The binder, a nanobody, covers a loop-rich surface of a secreted protein. That surface combines exposed aromatic side chains, a cluster of aspartates and a rim of charged and polar residues. The structures here are models, so every effect on binding should be read as a prediction.

Target sequence: MTARPLLLIDVDGPLNPYAAPPHRRPDGYQTHRTRPSGWDQPWQKPLRVWLNPAHGPALLALPFDLVWCTTWACEANEWIGPHIGLPELPVIEWPEDARQQRPGGVFWKTEHVVKWAAGRPFAWIDDDFTDADREFVSASHDGPALLHFVSPRLGLLPADFDTLAVWAATNKEM

Starting nanobody: QVQLVESGGGLVQAGGSLRLSCAASGSLFSAKIMGWYRQAPGKQRELVAAIFLKNPPDYADSVKGRFTLSRDNAKNTVYLQMNSLKPEDTAVYYCNVKRSGEYWGQGTQVTVSS

The two are predicted to dock like this:
Amino acid sequence: MTARPLLLIDVDGPLNPYAAPPHRRPDGYQTHRTRPSGWDQPWQKPLRVWLNPAHGPALLALPFDLVWCTTWACEANEWIGPHIGLPELPVIEWPEDARQQRPGGVFWKTEHVVKWAAGRPFAWIDDDFTDADREFVSASHDGPALLHFVSPRLGLLPADFDTLAVWAATNKEM
Amino acid sequence: QVQLVESGGGLVQAGGSLRLSCAASGSLFSAKIMGWYRQAPGKQRELVAAIFLKNPPDYADSVKGRFTLSRDNAKNTVYLQMNSLKPEDTAVYYCNVKRSGEYWGQGTQVTVSS
Repeated sequence: MTARPLLLIDVDGPLNPYAAPPHRRPDGYQTHRTRPSGWDQPWQKPLRVWLNPAHGPALLALPFDLVWCTTWACEANEWIGPHIGLPELPVIEWPEDARQQRPGGVFWKTEHVVKWAAGRPFAWIDDDFTDADREFVSASHDGPALLHFVSPRLGLLPADFDTLAVWAATNKEM
Repeated sequence: QVQLVESGGGLVQAGGSLRLSCAASGSLFSAKIMGWYRQAPGKQRELVAAIFLKNPPDYADSVKGRFTLSRDNAKNTVYLQMNSLKPEDTAVYYCNVKRSGEYWGQGTQVTVSS
């Protein structure tokens, strides 16, 4: 069996640097205006997101199966992926009460991620996890995992893709 | 049960400040969209500020630069900091949450005297 490891992708942070200065769009990014469910009234200004079109091809070039791991849920395929050249990706579905505070400082996604991966090797890019999450994953996930922090001020940088590529090469025989 | 509880309204002189709070029941903190609306006597309810997930808030033009929306996930609370208040800001302010449905608080009165 030669199944590729998963790459779990958050939108806000890694792809959309929502914490960057609001009047200074980062180099390489384009402005997109979106009307996701609940933010779609005619009198409401569209939601601005900044996306870098180079990120889709770079993600696709990595030896991973790509998955949306985001509170945008299925709307990532509608409003995000097309602007950066990603095809429709599988989506982790969250329960209605998923975003509850977790014991020990563990991020709310982390337990659900471990269940969804079900022992399959994965890398995860996000801006919300800490060492508590790395400890949780180490204790509860039977396969290799990489929790790779991406700054919400900067988004994905070339060094992040290098790290992911090295990790994938090390773990591709799983 | 879904509950939104506003607080922090009151009487303030023009130029003053107030901070509104909206405490949500635990299930409401999972909402993608939270915000504030207001309704002055004889007028339609209007958007003041709203936030989609972690993205920067959207503000009505009439409050830009004076009001700041923020979120404290640990307390399941949304705040509206209102500075440089004007008599035209006088209204009942309502917390609003959108999930599979739309939810409203009971409202808190803000009165700005000249």

Residues are numbered sequentially along each chain, without an antibody numbering scheme. Every swap is in the binder, and each variant is built on and compared with the current lead, which at first is the starting design.

## Variant 1: F52V

Binder Phe52, in CDR2, rests against the target's Pro36, Trp39, Leu47 and Trp72. With F52V, predicted binding is weaker than for the current lead, and the swap is dropped. Valine still reaches Trp39 and Leu47 but loses Pro36 and Trp72, and binder Asn55 gives up its hydrogen bond to target Asp12. The small side chain probably leaves this hydrophobic pocket underfilled.

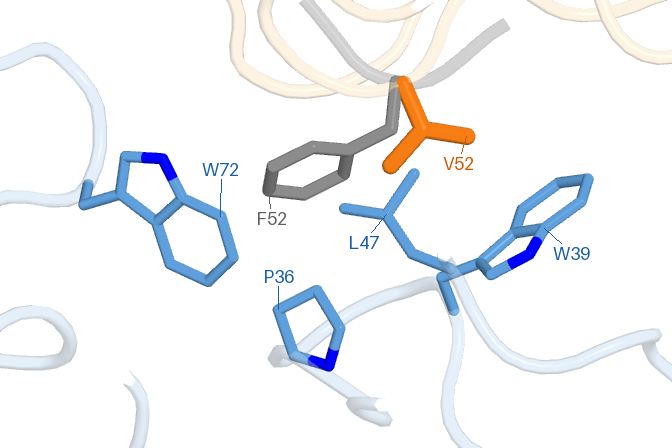
F52V beside target Pro36, Trp39, Leu47 and Trp72, with the old side chain gray, the new one orange and the target's residues blue. Throughout, dashed lines are the polar contacts of just the one model drawn; the text follows the consensus of the predictions, so the two can differ.

## Variant 2: L53D

Binder Leu53, also in CDR2, leans on target Thr71. For L53D, computed binding is stronger, and this variant becomes the current lead. The aspartate stays against Thr71, hydrogen bonds to it and forms a salt bridge with target Arg99. These polar partners seem to outweigh the cost of placing a negative charge near target Asp12.

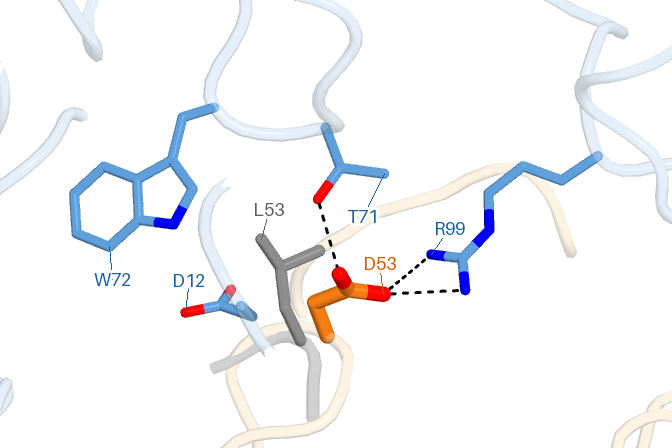
L53D with target Asp12, Thr71, Trp72 and Arg99.

## Variant 3: N55L

In CDR2, binder Asn55 hydrogen bonds to target Asp12 and Asn16 and touches target Leu47. Once N55L is in the sequence, affinity is expected to rise, so the swap joins L53D in the current lead. Leucine gives up the hydrogen bonds and settles against Asp12, Tyr18 and Leu47, while binder Pro56 also meets Tyr18. The added nonpolar contact is likely worth more than bonds that water could also supply.

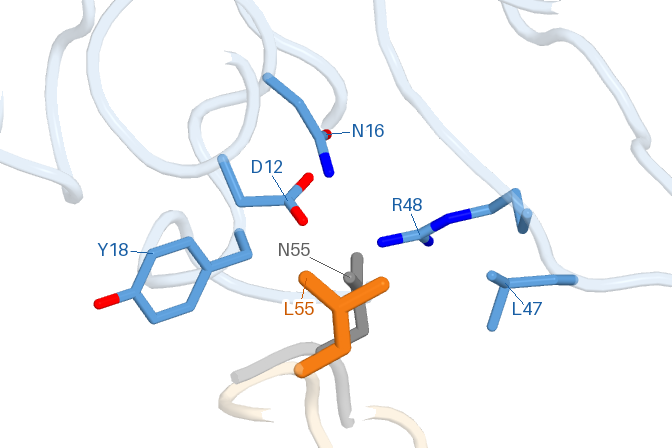
N55L with target Asp12, Asn16, Tyr18, Leu47 and Arg48.

## Variant 4: F52I, K54L and D58Y

These swaps all fall in CDR2. Binder Phe52 fills its pocket, and binder Asp58 touches target Trp39 and pairs with target Lys45. Binder Lys54 forms salt bridges with the target's Asp10, Asp126, Asp127 and Asp128, hydrogen bonds to the Asp12 backbone and lies along Asp12 and Tyr18.

The combination appears highly detrimental to predicted binding and is not kept. The model cannot place the binder reliably, so there are no new contacts to read. Removing a positive charge from the aspartate cluster is a plausible cause, but the three effects cannot be separated.

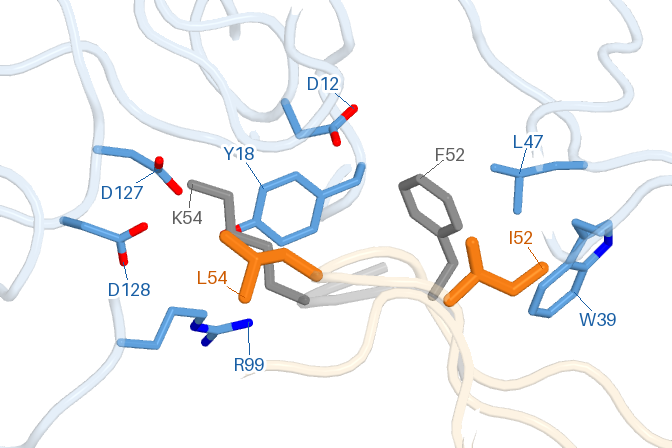
K54L and F52I laid onto the earlier design's pose, with target Asp12, Tyr18, Trp39, Leu47, Asp127 and Asp128.

## Variant 5: R99Y

Binder Arg99, in CDR3, pairs with target Glu96 in the starting design but has no lasting partner in the current lead. Swapped in, R99Y leaves modelled binding about the same, and the lead is unchanged. The tyrosine lies against Glu96, and binder Ser30 gains a hydrogen bond to the target's own Arg99. These additions apparently amount to little.

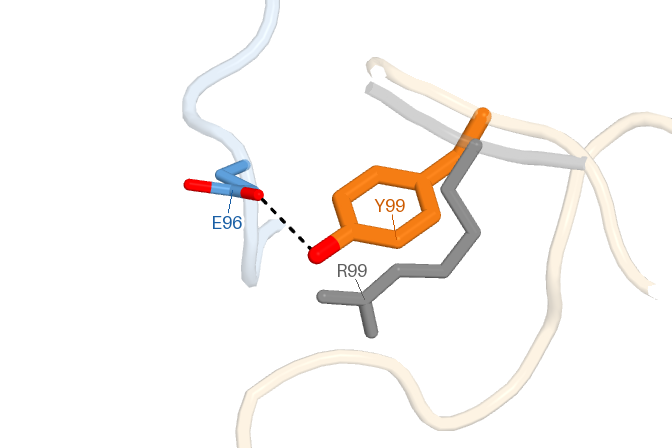
R99Y with target Glu96.

## Variant 6: S30D, K54M and L55R

Binder Ser30, in CDR1, touches target Arg99. Binder Lys54 engages the aspartate cluster, and binder Leu55 sits against target Asp12, Tyr18 and Leu47. Predicted binding for this variant is far weaker than for the current lead, which stays in place.

No dependable binding arrangement emerges. Methionine has roughly the reach of lysine without its charge, and arginine puts a charge where leucine makes nonpolar contact. Either could hurt, as could the change at Ser30.

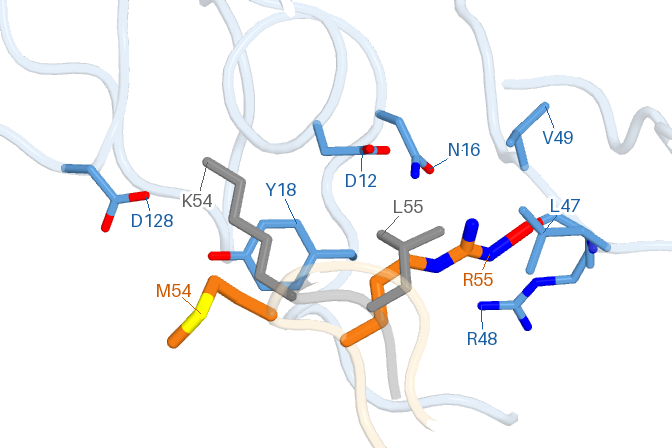
K54M and L55R with target Asp12, Asn16, Tyr18, Leu47 and Asp128.

## Variant 7: F52G

This swap removes the ring that binder Phe52 sets among target Pro36, Trp39, Leu47 and Trp72. For F52G, computed binding falls sharply, and the variant is set aside. The binder's position becomes uncertain. Glycine would empty the pocket and loosen the loop, which fits a trend in which valine costs something and having no side chain costs much more.

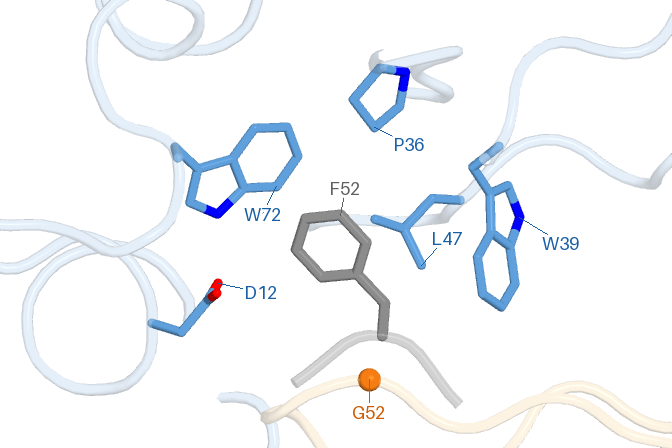
F52G laid onto the earlier design's pose, with target Pro36, Trp39, Leu47 and Trp72.

## Variant 8: L55Y

Binder Leu55 contacts target Asp12, Tyr18 and Leu47. With L55Y in the sequence, affinity is expected to be lower, so leucine stays. Tyrosine hydrogen bonds to Asp12 and Asn16 and touches Asp12, Leu47 and Val49, but misses Tyr18. Binder Lys54 gains a hydrogen bond to Tyr18 while losing its links to Asp10 and the Asp12 backbone. The larger ring may unsettle its neighbour by more than the new bonds repay.

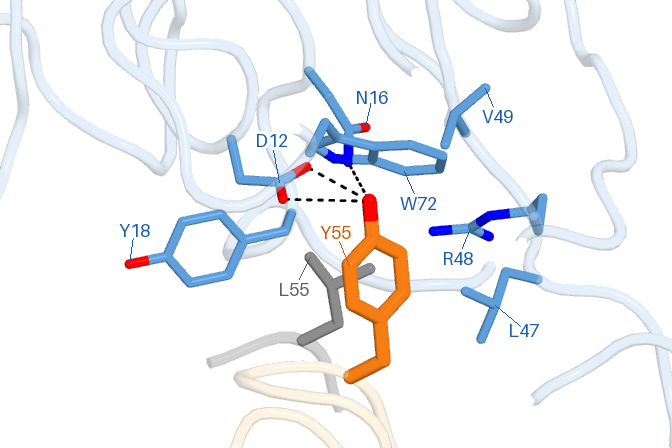
L55Y with target Asp12, Asn16, Tyr18, Leu47 and Val49.

## Variant 9: D53H

Binder Asp53 hydrogen bonds to target Thr71 and pairs with target Arg99, close to the like charge of target Asp12. D53H appears detrimental to modelled binding and is not carried forward. Histidine only rests against Thr71, much as the original leucine does, and binder Lys54 loses its salt bridge to target Asp126. Relieving the repulsion from Asp12 seems not to make up for the missing polar partners.

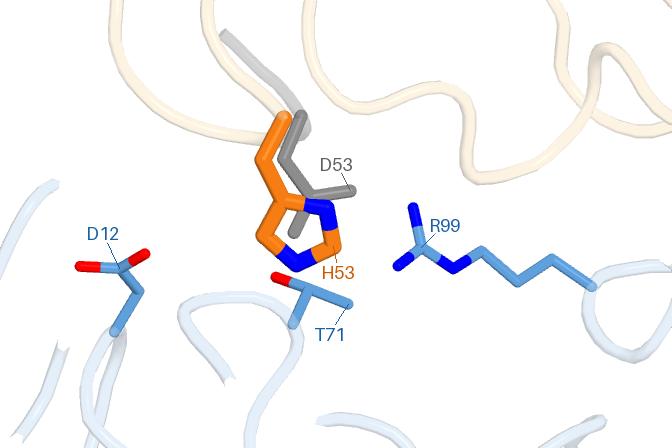
D53H with target Asp12, Thr71 and Arg99.

## Variant 10: P56M

Binder Pro56, in CDR2, lies against target Tyr18. Placed in the current lead, P56M is predicted to impair binding, and proline is retained. Methionine finds no consistent contact, and binder Lys54 again parts from target Asp126. Proline may both cover Tyr18 and stiffen the loop that positions the lysine.

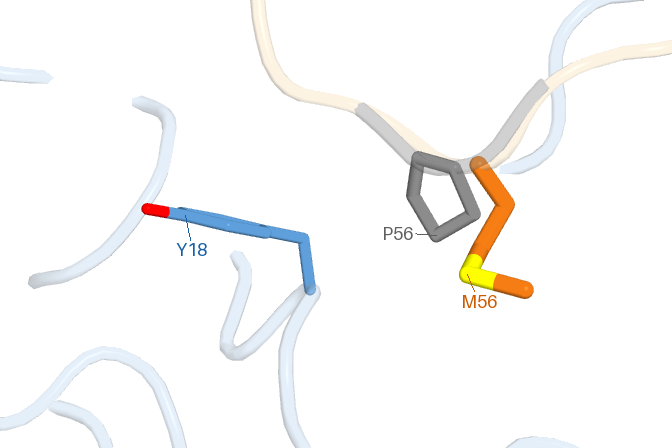
P56M with target Tyr18.

## Variant 11: F52P, D58F and Y59R

Binder Phe52 occupies the hydrophobic pocket, binder Asp58 meets target Trp39 and Lys45, and the backbone of binder Tyr59 hydrogen bonds to Lys45. Computed binding for these three CDR2 swaps is far below that of the current lead, and none is kept.

The model offers no trustworthy placement. Losing Phe52 is a reasonable suspect, given the single swaps there. The variant also removes a negative charge and adds a positive one near Lys45, so the cause stays open.

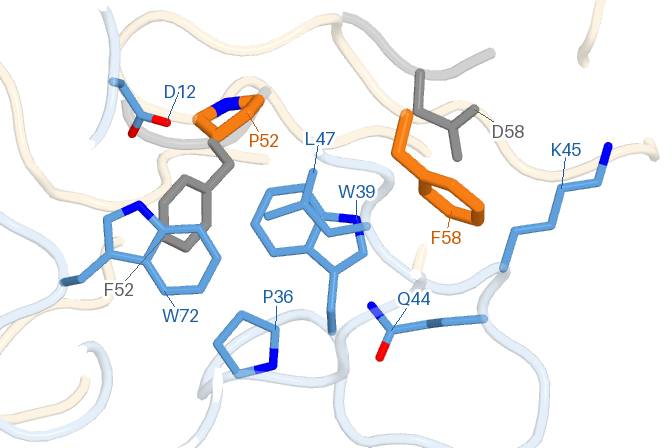
F52P and D58F with target Pro36, Trp39, Lys45, Leu47 and Trp72.

## Variant 12: L55H

Binder Leu55 spans target Asp12, Tyr18 and Leu47. For L55H, predicted binding is lower, and the current lead stands. Histidine hydrogen bonds to Asp12 and keeps Leu47, but neither it nor binder Pro56 touches Tyr18, and binder Lys54 loses target Asp126. As with asparagine and tyrosine, a hydrogen bond here seems a poor trade for contact with Tyr18.

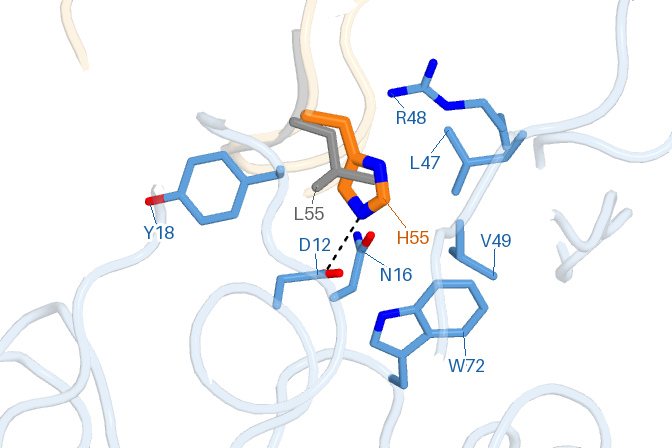
L55H with target Asp12, Asn16, Tyr18 and Leu47.

## Variant 13: D53P

Binder Asp53 has target Thr71 and Arg99 as its polar partners. Once D53P is introduced, affinity is expected to drop steeply, and the swap is discarded. The model no longer settles on a convincing complex. Histidine also lacks these polar bonds at a smaller cost, so proline probably does further harm by distorting the backbone between binder Phe52 and Lys54.

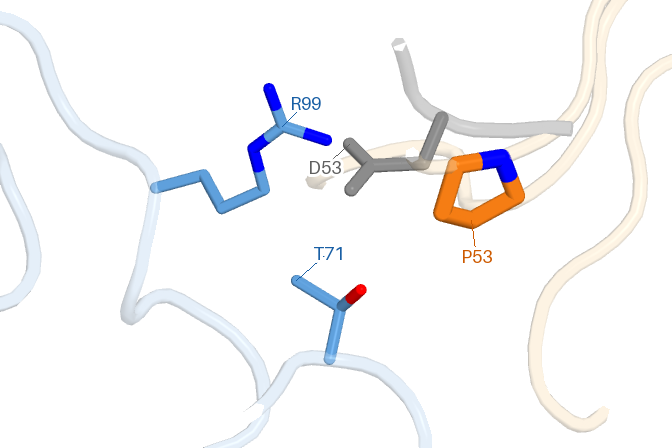
D53P laid onto the earlier design's pose, with target Thr71 and Arg99.

## Variant 14: L55V

This swap shortens binder Leu55, which touches target Asp12, Tyr18 and Leu47. L55V appears unfavourable for computed binding, so leucine remains. Valine reaches only Leu47, suggesting that being hydrophobic is not enough. Of the residues modelled here with readable contacts, only leucine meets Tyr18.

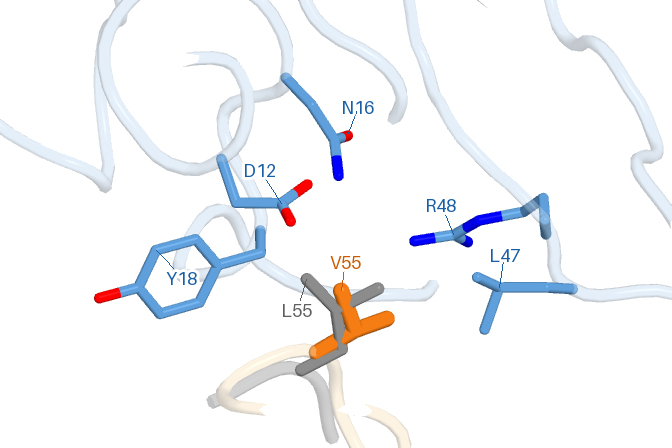
L55V with target Asp12, Asn16, Tyr18 and Leu47.

## Variant 15: I51L

Binder Ile51, in CDR2, only grazes target Trp39. Swapped into the current lead, I51L makes no real difference to predicted binding and is not adopted. Leucine brushes Trp39 just as lightly, as might be expected for a conservative change at the margin of the interface.

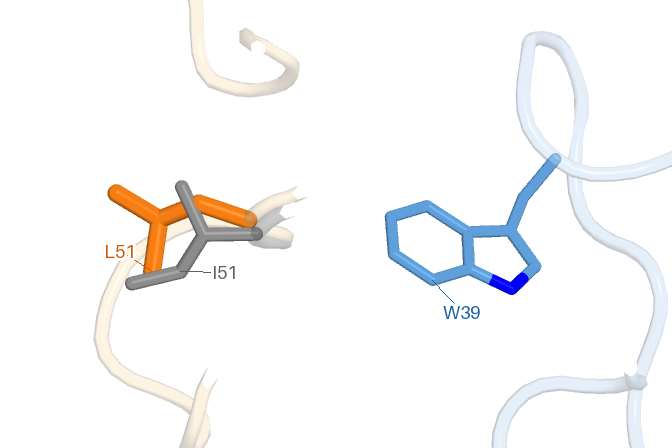
I51L with target Trp39.

## Variant 16: G26L, F29A and R99Y

In CDR1, binder Gly26 has no regular target contact, and binder Phe29 skims target Glu96 and Gln100. Binder Arg99, in CDR3, also lacks a stable partner. Modelled binding for this variant is stronger than for the current lead, and all three swaps are carried forward.

Binder Leu26 lies against target Glu96 and Arg99, the backbone of binder Ala29 hydrogen bonds to target Trp108, and binder Tyr99 rests on target Arg99. Binder Ser27 adds a backbone-to-backbone hydrogen bond with that arginine, Ser30 reaches target Trp108, and Lys32 bonds to the backbone of target Ser37. Meanwhile, binder Asp53 loses its salt bridge, and both it and Lys32 lose their packing against target Thr71.

CDR1 seems to settle into a closer fit. R99Y alone changes little, which suggests that the CDR1 swaps matter, but no single swap can take the credit.

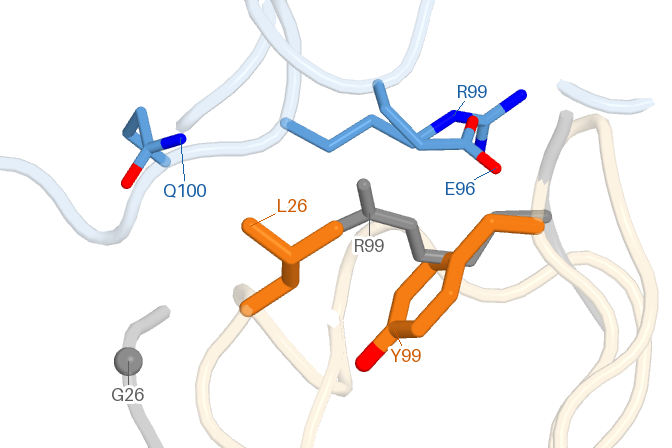
G26L and R99Y with target Glu96, Arg99 and Gln100, the old binder laid onto the new pose.

## The resulting design

Variant 16 is the best overall, carrying G26L, F29A, L53D, N55L and R99Y. It is predicted to bind far better than the starting nanobody, and its interface is modelled with confidence.

Final sequence: QVQLVESGGGLVQAGGSLRLSCAASLSLASAKIMGWYRQAPGKQRELVAAIFDKLPPDYADSVKGRFTLSRDNAKNTVYLQMNSLKPEDTAVYYCNVKYSGEYWGQGTQVTVSS

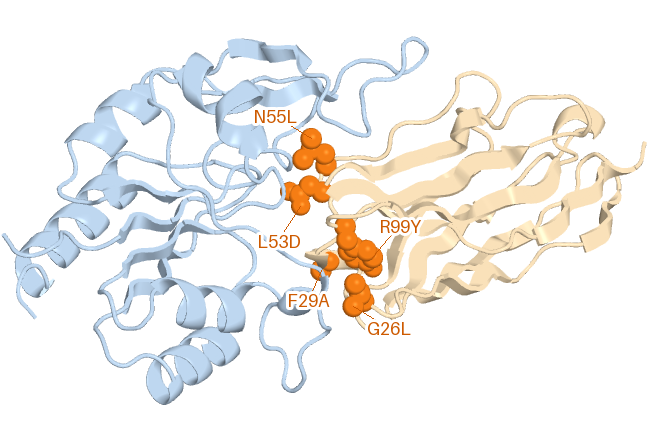
The whole final complex, with the target pale blue, the binder pale orange and the side chains that differ from the start as orange spheres.

## What this target wants

The predictions favor an interface centred on CDR2. Binder position 52 does best with a large hydrophobic residue, phenylalanine among those tried, in the pocket of target Pro36, Trp39, Leu47 and Trp72. Position 53 prefers aspartate, which bonds to target Thr71. Its salt bridge is absent from the final design and so appears dispensable there. Lysine at 54 complements the target's aspartate cluster, although it is never swapped alone. Leucine at 55 and proline at 56 are the preferred residues beside target Tyr18.

At the rim, the models favor binder Leu26, Ala29 and Tyr99 as a set, with CDR1 lying along target Glu96, Arg99 and Trp108. They argue against shrinking position 52, putting histidine or proline at 53, replacing Pro56 with methionine, or using a shorter or more polar residue at 55. More tentatively, they advise against taking away the positive charge at 54.